Side-chain edits in a nanobody designed against Thalassomonas TonB

The target was the energy transducer TonB from Thalassomonas, or possibly one domain of it. The site combined a helix and adjoining loop, rich in polar and charged residues, with a largely hydrophobic patch on a second helix and a strand. All structures and binding effects described here were predicted by computation, and none was measured.

Target sequence: MKPHVLTFLGLLVLTGCNTTPTGHTELPLTEAELLTEKWQQLKRVEPLYPLESAKADKDGCVTLAYVITPDNLVEDIQVLEASNRYFAREAKKALSRWNWSQLKKGTIANPVKTRTRFEFCIEKQGEKQCDITALVNNKTCNGADVVPVVGKKTVTRTYPGK

Starting nanobody sequence: QVQLVESGGGLVQAGGSLRLSCAASRRTFRIYAMAWFRQAPGKEREFVAKILVYIDKPTYGDSVKGRFTISRDKGKNTVYLQMDSLKPEDTAVYYCAAKVGPFLSTEPEDYDYWGQGTQVTVSS

The two are predicted to dock like this:
């Protein structure tokens, strides 16, 4: 007699009772879903560099989790990690503004939960150039699907070197 | 302007191997992805392979999966295409392409810079 058979007291026979999420099945995280070939028509425009962080010469990162539906809707966006709220704000805006609605429907048959990491680096007037390979090795945020984001100072006629 | 220069093309017998190289002649732009496309006479340009440079993530077209390997020289904007088990169907002009912003695409229209191409001919 195995102990797990006798543990059926209310654990397995509670149909309609929630021992796991019901009505909205919790989805396992599929790492790096957007790096697969089926998403090659998705155009992932970079987030804007947050002005608040650029003025402070701050680098940073964000990891967003979200659900993609068969109709190409992005739902349940969650900030898993963020260096600050300004980076999170811009990452969420960018994710929502990618060309999801222009993709053919049915790329996936069932909703998929995934995550995307954004790594932000600010360049300073030609003195510092951001190395995007080194940037994505930042250990503060997690996620294999990474978007490096490079911010630059605006160059105007009033600056030396026009 | 990024200029891409392919090399390593030539004539090879079926079953043989070639290694293509693509080097960026300028390093003023950040390259996020490099790719190989090919075009046989009378056909549309076909995706062969790409690599997301900053994470070394390769992707292959179905017709070359398992036979071709894309790689890069770390610290340089140079990409290689190792082509093994070549078939006469692999005969084409091979083009290198580069993307200077983040993206995930196998479509030629999404690449920003192109090389002039190198001929690969696989004889029976």
């Amino acid at each position: 007699m195995k102990p797990h058979v006798l543990t059926f007291l209310g654990l397995l026979v509670l149909t309609g009772c929630n021992t796991t999420p019901t009505g909205h099945t919790e989805l396992p995280l599929t790492e790096a879903e957007l790096l697969t070939e089926k998403w090659q028509q998705l155009k992932r425009v970079e987030p804007l560099y947050p002005l608040e962080s650029a003025k402070a010469d701050k680098d940073g990162c964000v990891t967003l989790a979200y659900v993609i539906t068969p109709d190409n809707l992005v739902e349940d966006i969650q900030v898993l990690e963020a260096s600050n709220r300004y980076f999170a704000r811009e990452a969420k805006k960018a994710l929502s503004r990618w060309n999801w609605s222009q993709l053919k429907k049915g790329t996936i048959a069932n909703p998929v939960k995934t995550r995307t990491r954004f790594e932000f680096c600010i360049e300073k007037q030609g003195e510092k150039q951001c190395d995007i390979t080194a940037l994505v090795n930042n250990k503060t945020c997690n996620g294999a699907d990474v978007v490096p984001v490079v911010g630059k100072k605006t160059v105007t006629r009033t600056y030396p070197g026009k | 302007q990024v200029q891409l220069v392919e090399s390593g093309g030539g004539l090879v017998q079926a079953g043989g191997s070639l290694r293509l190289s693509c080097a960026a002649s300028r390093r003023t732009f950040r390259i996020y992805a490099m790719a190989w496309f090919r075009q046989a006479p009378g056909k549309e340009r076909e995706f062969v392979a790409k690599i997301l440079v900053y994470i070394d993530k390769p992707t292959y077209g179905d017709s070359v999966k398992g036979r071709f390997t894309i790689s890069r020289d770390k610290g340089k904007n140079t990409v290689y295409l190792q082509m093994d088990s070549l078939k006469p169907e692999d005969t084409a002009v091979y083009y290198c392409a580069a993307k200077v912003g983040p993206f995930l695409s196998t479509e030629p229209e999404d690449y920003d810079y192109w090389g002039q191409g190198t001929q690969v001919t696989v004889s029976s």

Residues were numbered sequentially along each chain, without an antibody numbering scheme. Initially, the binder's CDR1 and CDR2 loops lay mainly over the hydrophobic patch, around target Ile132, Val136 and Pro148, while CDR3 followed the stretch from Leu34 to Glu46. Each variant was made from, and compared with, the best design so far, termed the baseline.

The p.Tyr54Lys + p.Thr59Ile mutant was predicted to bind far less avidly than the baseline. In CDR2, Tyr54 had packed against target Ile132, Val136, Val146 and Pro148 and hydrogen-bonded to the Val146 backbone, while Thr59 had rested on Glu37. The variant yielded no reliable complex. A charged lysine probably suited the hydrophobic patch poorly, although the edits were not separated.

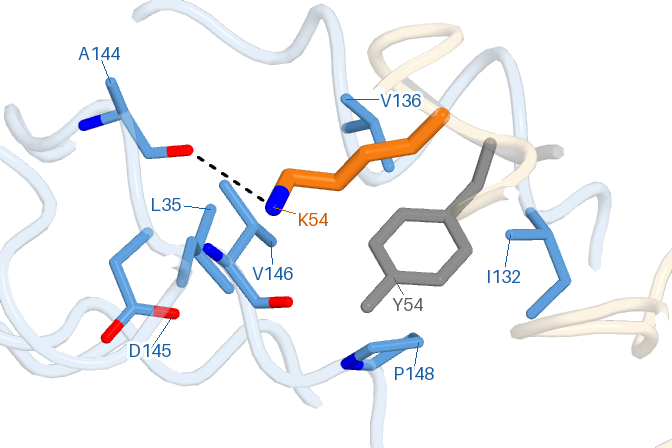
The p.Tyr54Lys edit near target Ile132, Val136 and Val146, with the old side chain gray, the new one orange and target residues blue. The close-ups each come from a single predicted structure, whose polar contacts are dashed; the text follows the consensus of the predictions, so the two can differ.

The p.Tyr54Asn + p.Ile55Val variant was flagged for a large predicted loss of affinity. Both edits shortened CDR2 side chains that had covered target Val136, and no placement could be trusted. Asparagine can form hydrogen bonds, but presumably lacked the ring's reach and nonpolar surface.

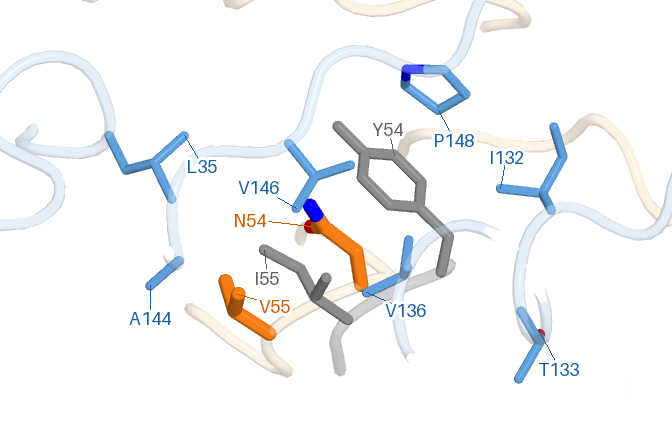
The p.Tyr54Asn + p.Ile55Val edits near target Ile132, Val136 and Val146.

Against the baseline, p.Tyr32Lys lost heavily on predicted affinity. This CDR1 tyrosine had hydrogen-bonded to target Glu46 and packed on Ile132 and Pro148. Lysine might in principle pair with the glutamate, yet no credible binding mode emerged, suggesting that charge could not substitute for the ring.

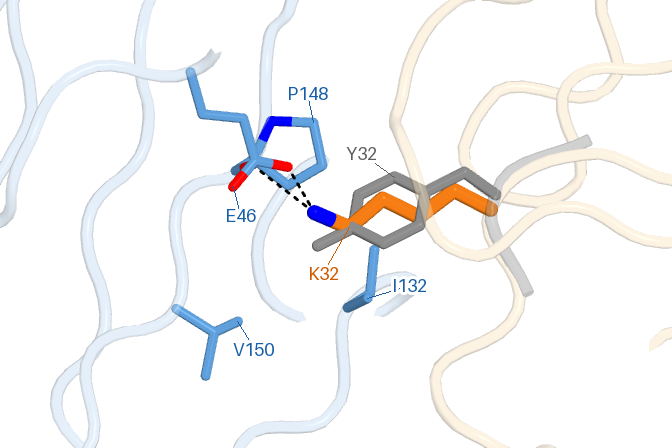
The p.Tyr32Lys edit among target Glu46, Ile132 and Pro148.

The p.Thr106Ile + p.Glu107Leu mutant was expected to bind about as well as the baseline. In CDR3, Ile106 kept threonine's packing on target Gln40 and extended it to Gln41, whereas Leu107 lost glutamate's hydrogen bond to Gln41 and made no lasting contact. Binder Thr59 also reached Gln40. The gains and losses may have cancelled, and neither edit was kept.

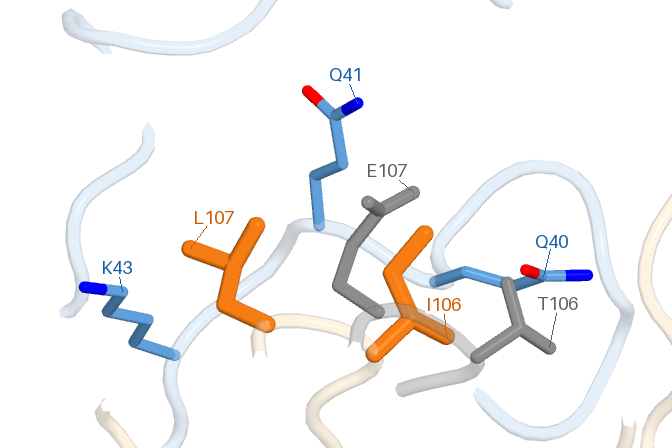
The p.Thr106Ile + p.Glu107Leu edits beside target Gln40, Gln41 and Lys43.

For p.Arg30Ile + p.Pro102Arg, the prediction was a steep drop in affinity. Arg30 in CDR1 had formed a salt bridge with target Glu123 and packed on Val150, and Pro102 in CDR3 had sat against Glu46 and Val147. The variant's position was left unresolved. Removing the ion pair, or replacing a rigid proline with a long cation near target Arg44, could each have been responsible.

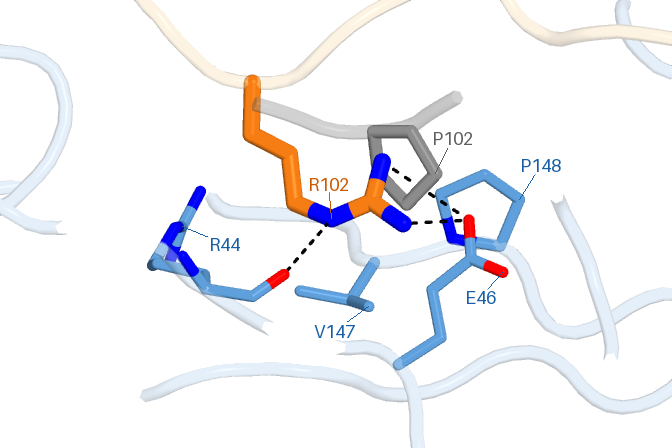
The p.Pro102Arg edit near target Arg44, Glu46 and Val147.

Compared with the baseline, p.Thr106Asp fell far behind in predicted affinity. Threonine had packed on target Gln40, but aspartate gave no dependable complex. Since isoleucine had been accommodated here, the likely difficulty was a negative charge, costly to desolvate and close to target Glu37.

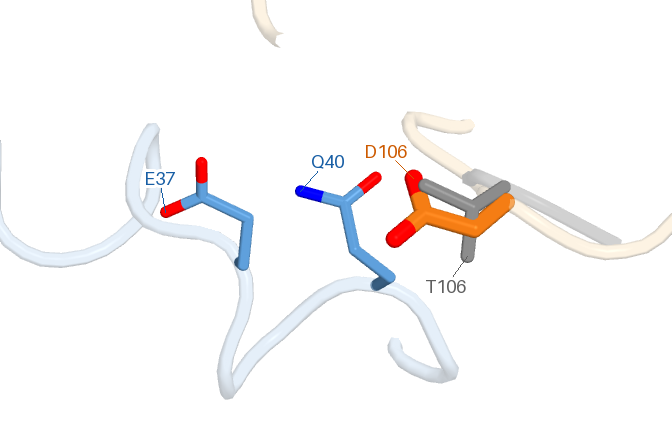
The p.Thr106Asp variant laid onto the earlier design's pose, beside target Glu37 and Gln40.

The p.Thr59Val + p.Pro102Asn mutant was modelled as binding much less avidly than the baseline. Valine removed the hydroxyl from a residue touching target Glu37, and asparagine replaced the ring lying against Glu46 and Val147. No convincing arrangement was found. Proline's restraint on the CDR3 backbone may have mattered, though this pair could not establish it.

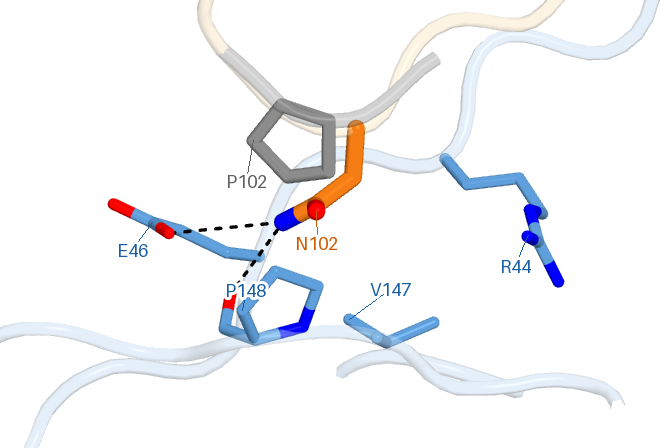
The p.Pro102Asn edit near target Arg44, Glu46 and Val147.

The p.Tyr54Leu + p.Ile55Leu variant was flagged for a severe predicted loss of affinity. Both side chains remained hydrophobic, yet the binder could not be placed with confidence. Leucine could not reproduce tyrosine's flat ring or its hydrogen bond to the target's Val146 backbone, and it changed the branching at position 55, against Val136. Hydrophobicity alone was apparently insufficient.

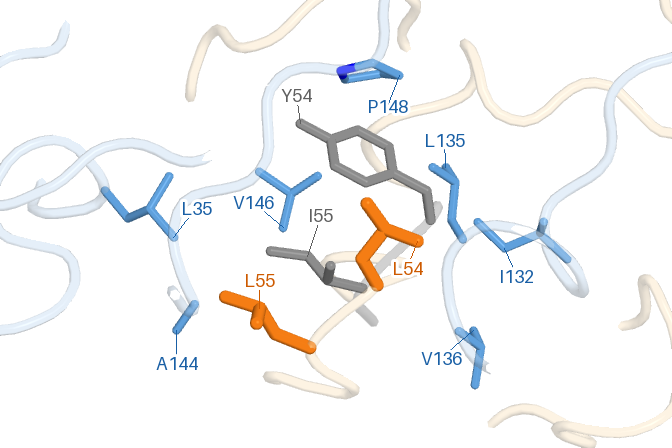
The p.Tyr54Leu + p.Ile55Leu edits near target Ile132, Val136 and Val146.

Against the baseline, p.Phe103His won on predicted affinity. Phenylalanine at this CDR3 position had made no steady contact, whereas histidine packed on target Lys43 and Arg44; a smaller, polar ring plausibly suited this charged loop. Elsewhere, binder Tyr32 gained a hydrogen bond to Arg44, Phe29 met Asp131 and Leu52 met Leu35, while Tyr32 left Ile132 and Tyr54 left Pro148. This variant became the baseline.

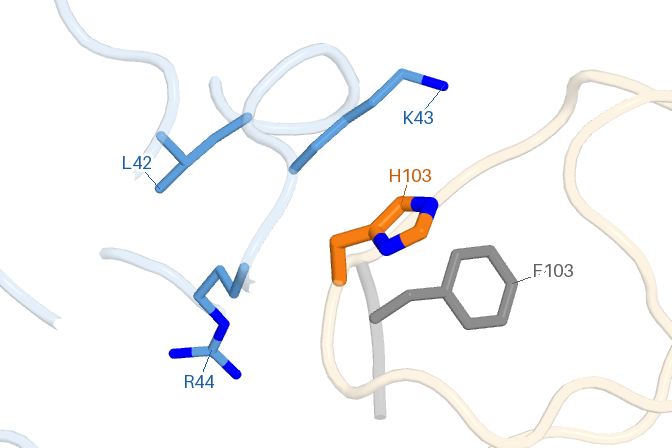
The p.Phe103His edit beside target Leu42, Lys43 and Arg44.

The p.Tyr32Leu + p.His103Trp mutant was expected to bind less avidly than the new baseline. Trp103 retained target Lys43 and Arg44 and added Val45, but Leu32 exchanged tyrosine's Arg44 hydrogen bond and Pro148 packing for contact with Ile132. Binder Phe29 lost Gln129 and Asp131, and Leu52 lost Leu35. Fresh packing by binder Tyr54, Ile55 and Pro102 seemingly failed to compensate.

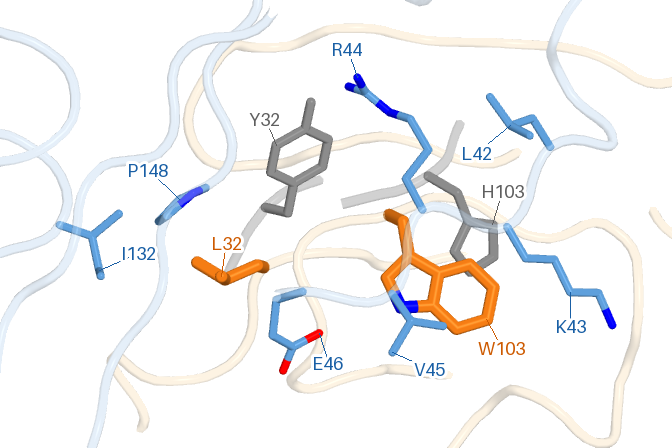
The p.Tyr32Leu + p.His103Trp edits near target Lys43, Arg44, Val45 and Ile132.

For p.Pro102Asp + p.Ser105Leu, a large fall in affinity was predicted. Pro102 had by then been packing on target Arg44, Glu46 and Val147, with a backbone hydrogen bond to Arg44, while Ser105 only grazed Gln40. The modelled complex was unreliable. Aspartate may have been repelled by Glu46, but the poor showing of every proline replacement, always with another edit, pointed more towards loop shape.

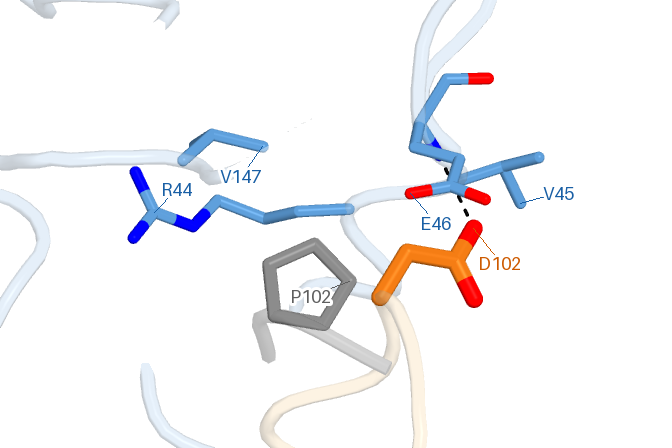
The p.Pro102Asp edit near target Arg44, Glu46 and Val147.

Relative to the baseline, p.Phe29Gln + p.Tyr54Phe lost on predicted affinity. In CDR1, Gln29 gave up target Gln129 but kept Cys130, Asp131 and the backbone hydrogen bond with Ile132. Phe54 still packed on Ile132 and Val136, but lost its packing on Val146 and the hydrogen bonds to the Ala144 and Val146 backbone. The tyrosine hydroxyl probably anchored the ring to that strand.

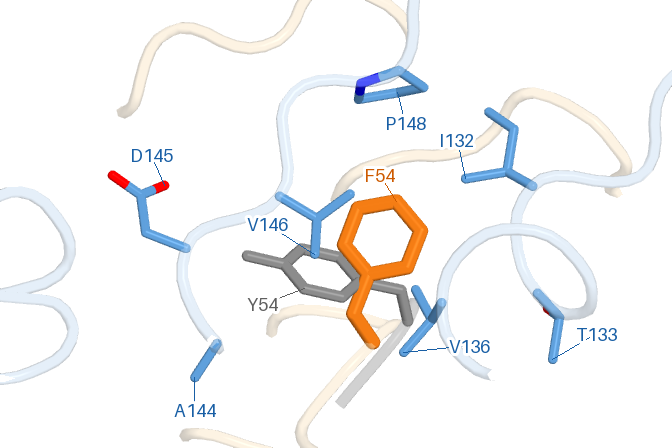
The p.Tyr54Phe edit near target Ile132, Val136, Ala144 and Val146.

The p.Phe29Ser + p.Thr106Val mutant was predicted to bind far more avidly than the baseline, and replaced it. Ser29 shed target Gln129 and Cys130 but preserved Asp131 and the backbone bond with Ile132. Val106 still packed on Gln40, with a backbone-to-backbone hydrogen bond in place of threonine's earlier bond. Binder Tyr32 regained Ile132, Tyr60 bonded to Glu37 and His103 bonded to the Arg44 backbone, although Pro102 lost packing on Arg44 and Leu104 on Leu35. The smaller or less polar side chains may have let the loops settle closer, but neither edit could be credited alone.

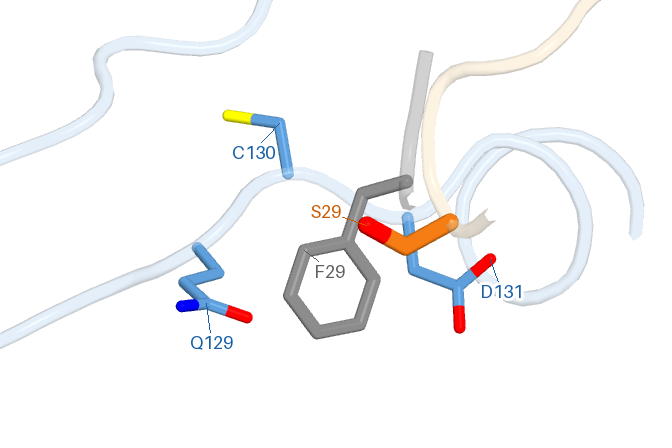
The p.Phe29Ser edit beside target Gln129, Cys130 and Asp131.

The p.Gly101Ser + p.Glu107Asp variant was flagged for a predicted gain in affinity. Ser101, like the glycine before it in CDR3, scarcely reached target Glu46. Glu107 had merely brushed Gln41, whereas the shorter Asp107 formed a salt bridge with Lys43. That ion pair was the likelier explanation, though serine might also have stiffened the loop. Both edits were carried forward.

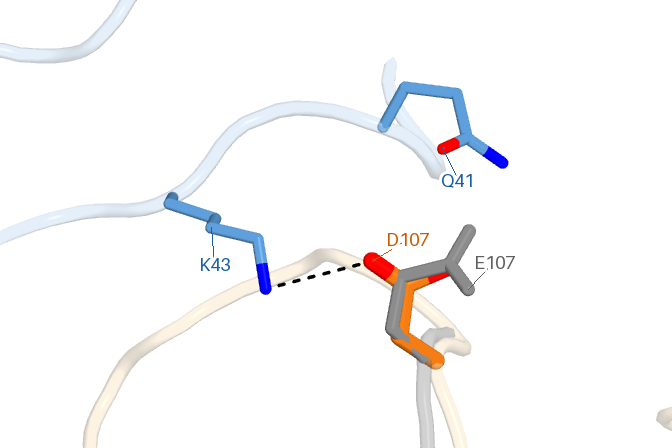
The p.Glu107Asp edit beside target Gln41 and Lys43.

Against this baseline, p.Ser105Tyr + p.Val106His lost by a wide margin on predicted affinity. Ser105 had packed on target Gln41 and Lys43 and Val106 on Gln40, their backbones hydrogen-bonding with Leu42 and Gln40, respectively. No well-supported complex remained, perhaps because the rings crowded this close pairing of main chains.

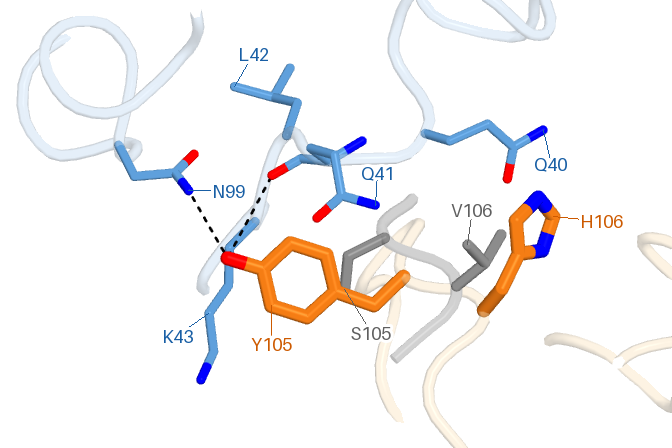
The p.Ser105Tyr + p.Val106His edits along target Gln40, Gln41, Leu42 and Lys43.

The best design overall carried p.Phe29Ser + p.Gly101Ser + p.Phe103His + p.Thr106Val + p.Glu107Asp. Its interface was modelled with confidence, and its predicted binding far exceeded that of the starting nanobody.

Final sequence: QVQLVESGGGLVQAGGSLRLSCAASRRTSRIYAMAWFRQAPGKEREFVAKILVYIDKPTYGDSVKGRFTISRDKGKNTVYLQMDSLKPEDTAVYYCAAKVSPHLSVDPEDYDYWGQGTQVTVSS

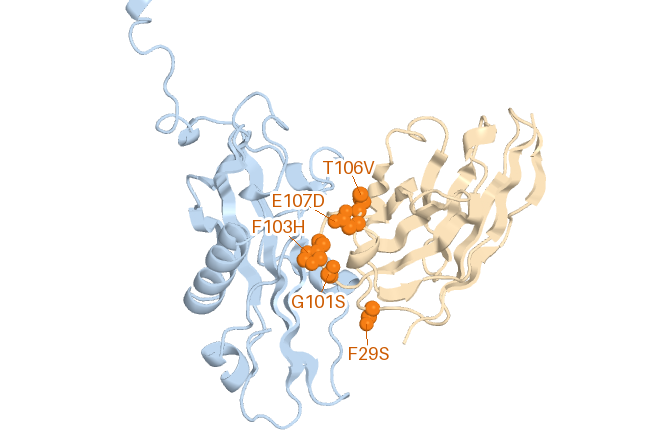
The final complex, with the target pale blue, the binder pale orange and side chains differing from the start shown as orange spheres.

Over the target's hydrophobic patch, the predictions favored tyrosines at binder positions 32 and 54, combining ring packing with hydrogen bonds to target Arg44 and the backbone around Val146. Along the polar loop, they favored Pro102, a compact polar ring at 103, and small, uncharged residues at 105 and 106, where the main chains paired. The preferred design also had serine at 29 and complementary charges: binder Arg30 faced target Glu123, Lys65 faced Glu37, and Asp107, Glu109 and Asp110 surrounded Lys43. Although much of the evidence came from paired edits, the predictions argued against replacing either tyrosine or the proline, placing an acid at 106, or adding bulky rings at 105 and 106.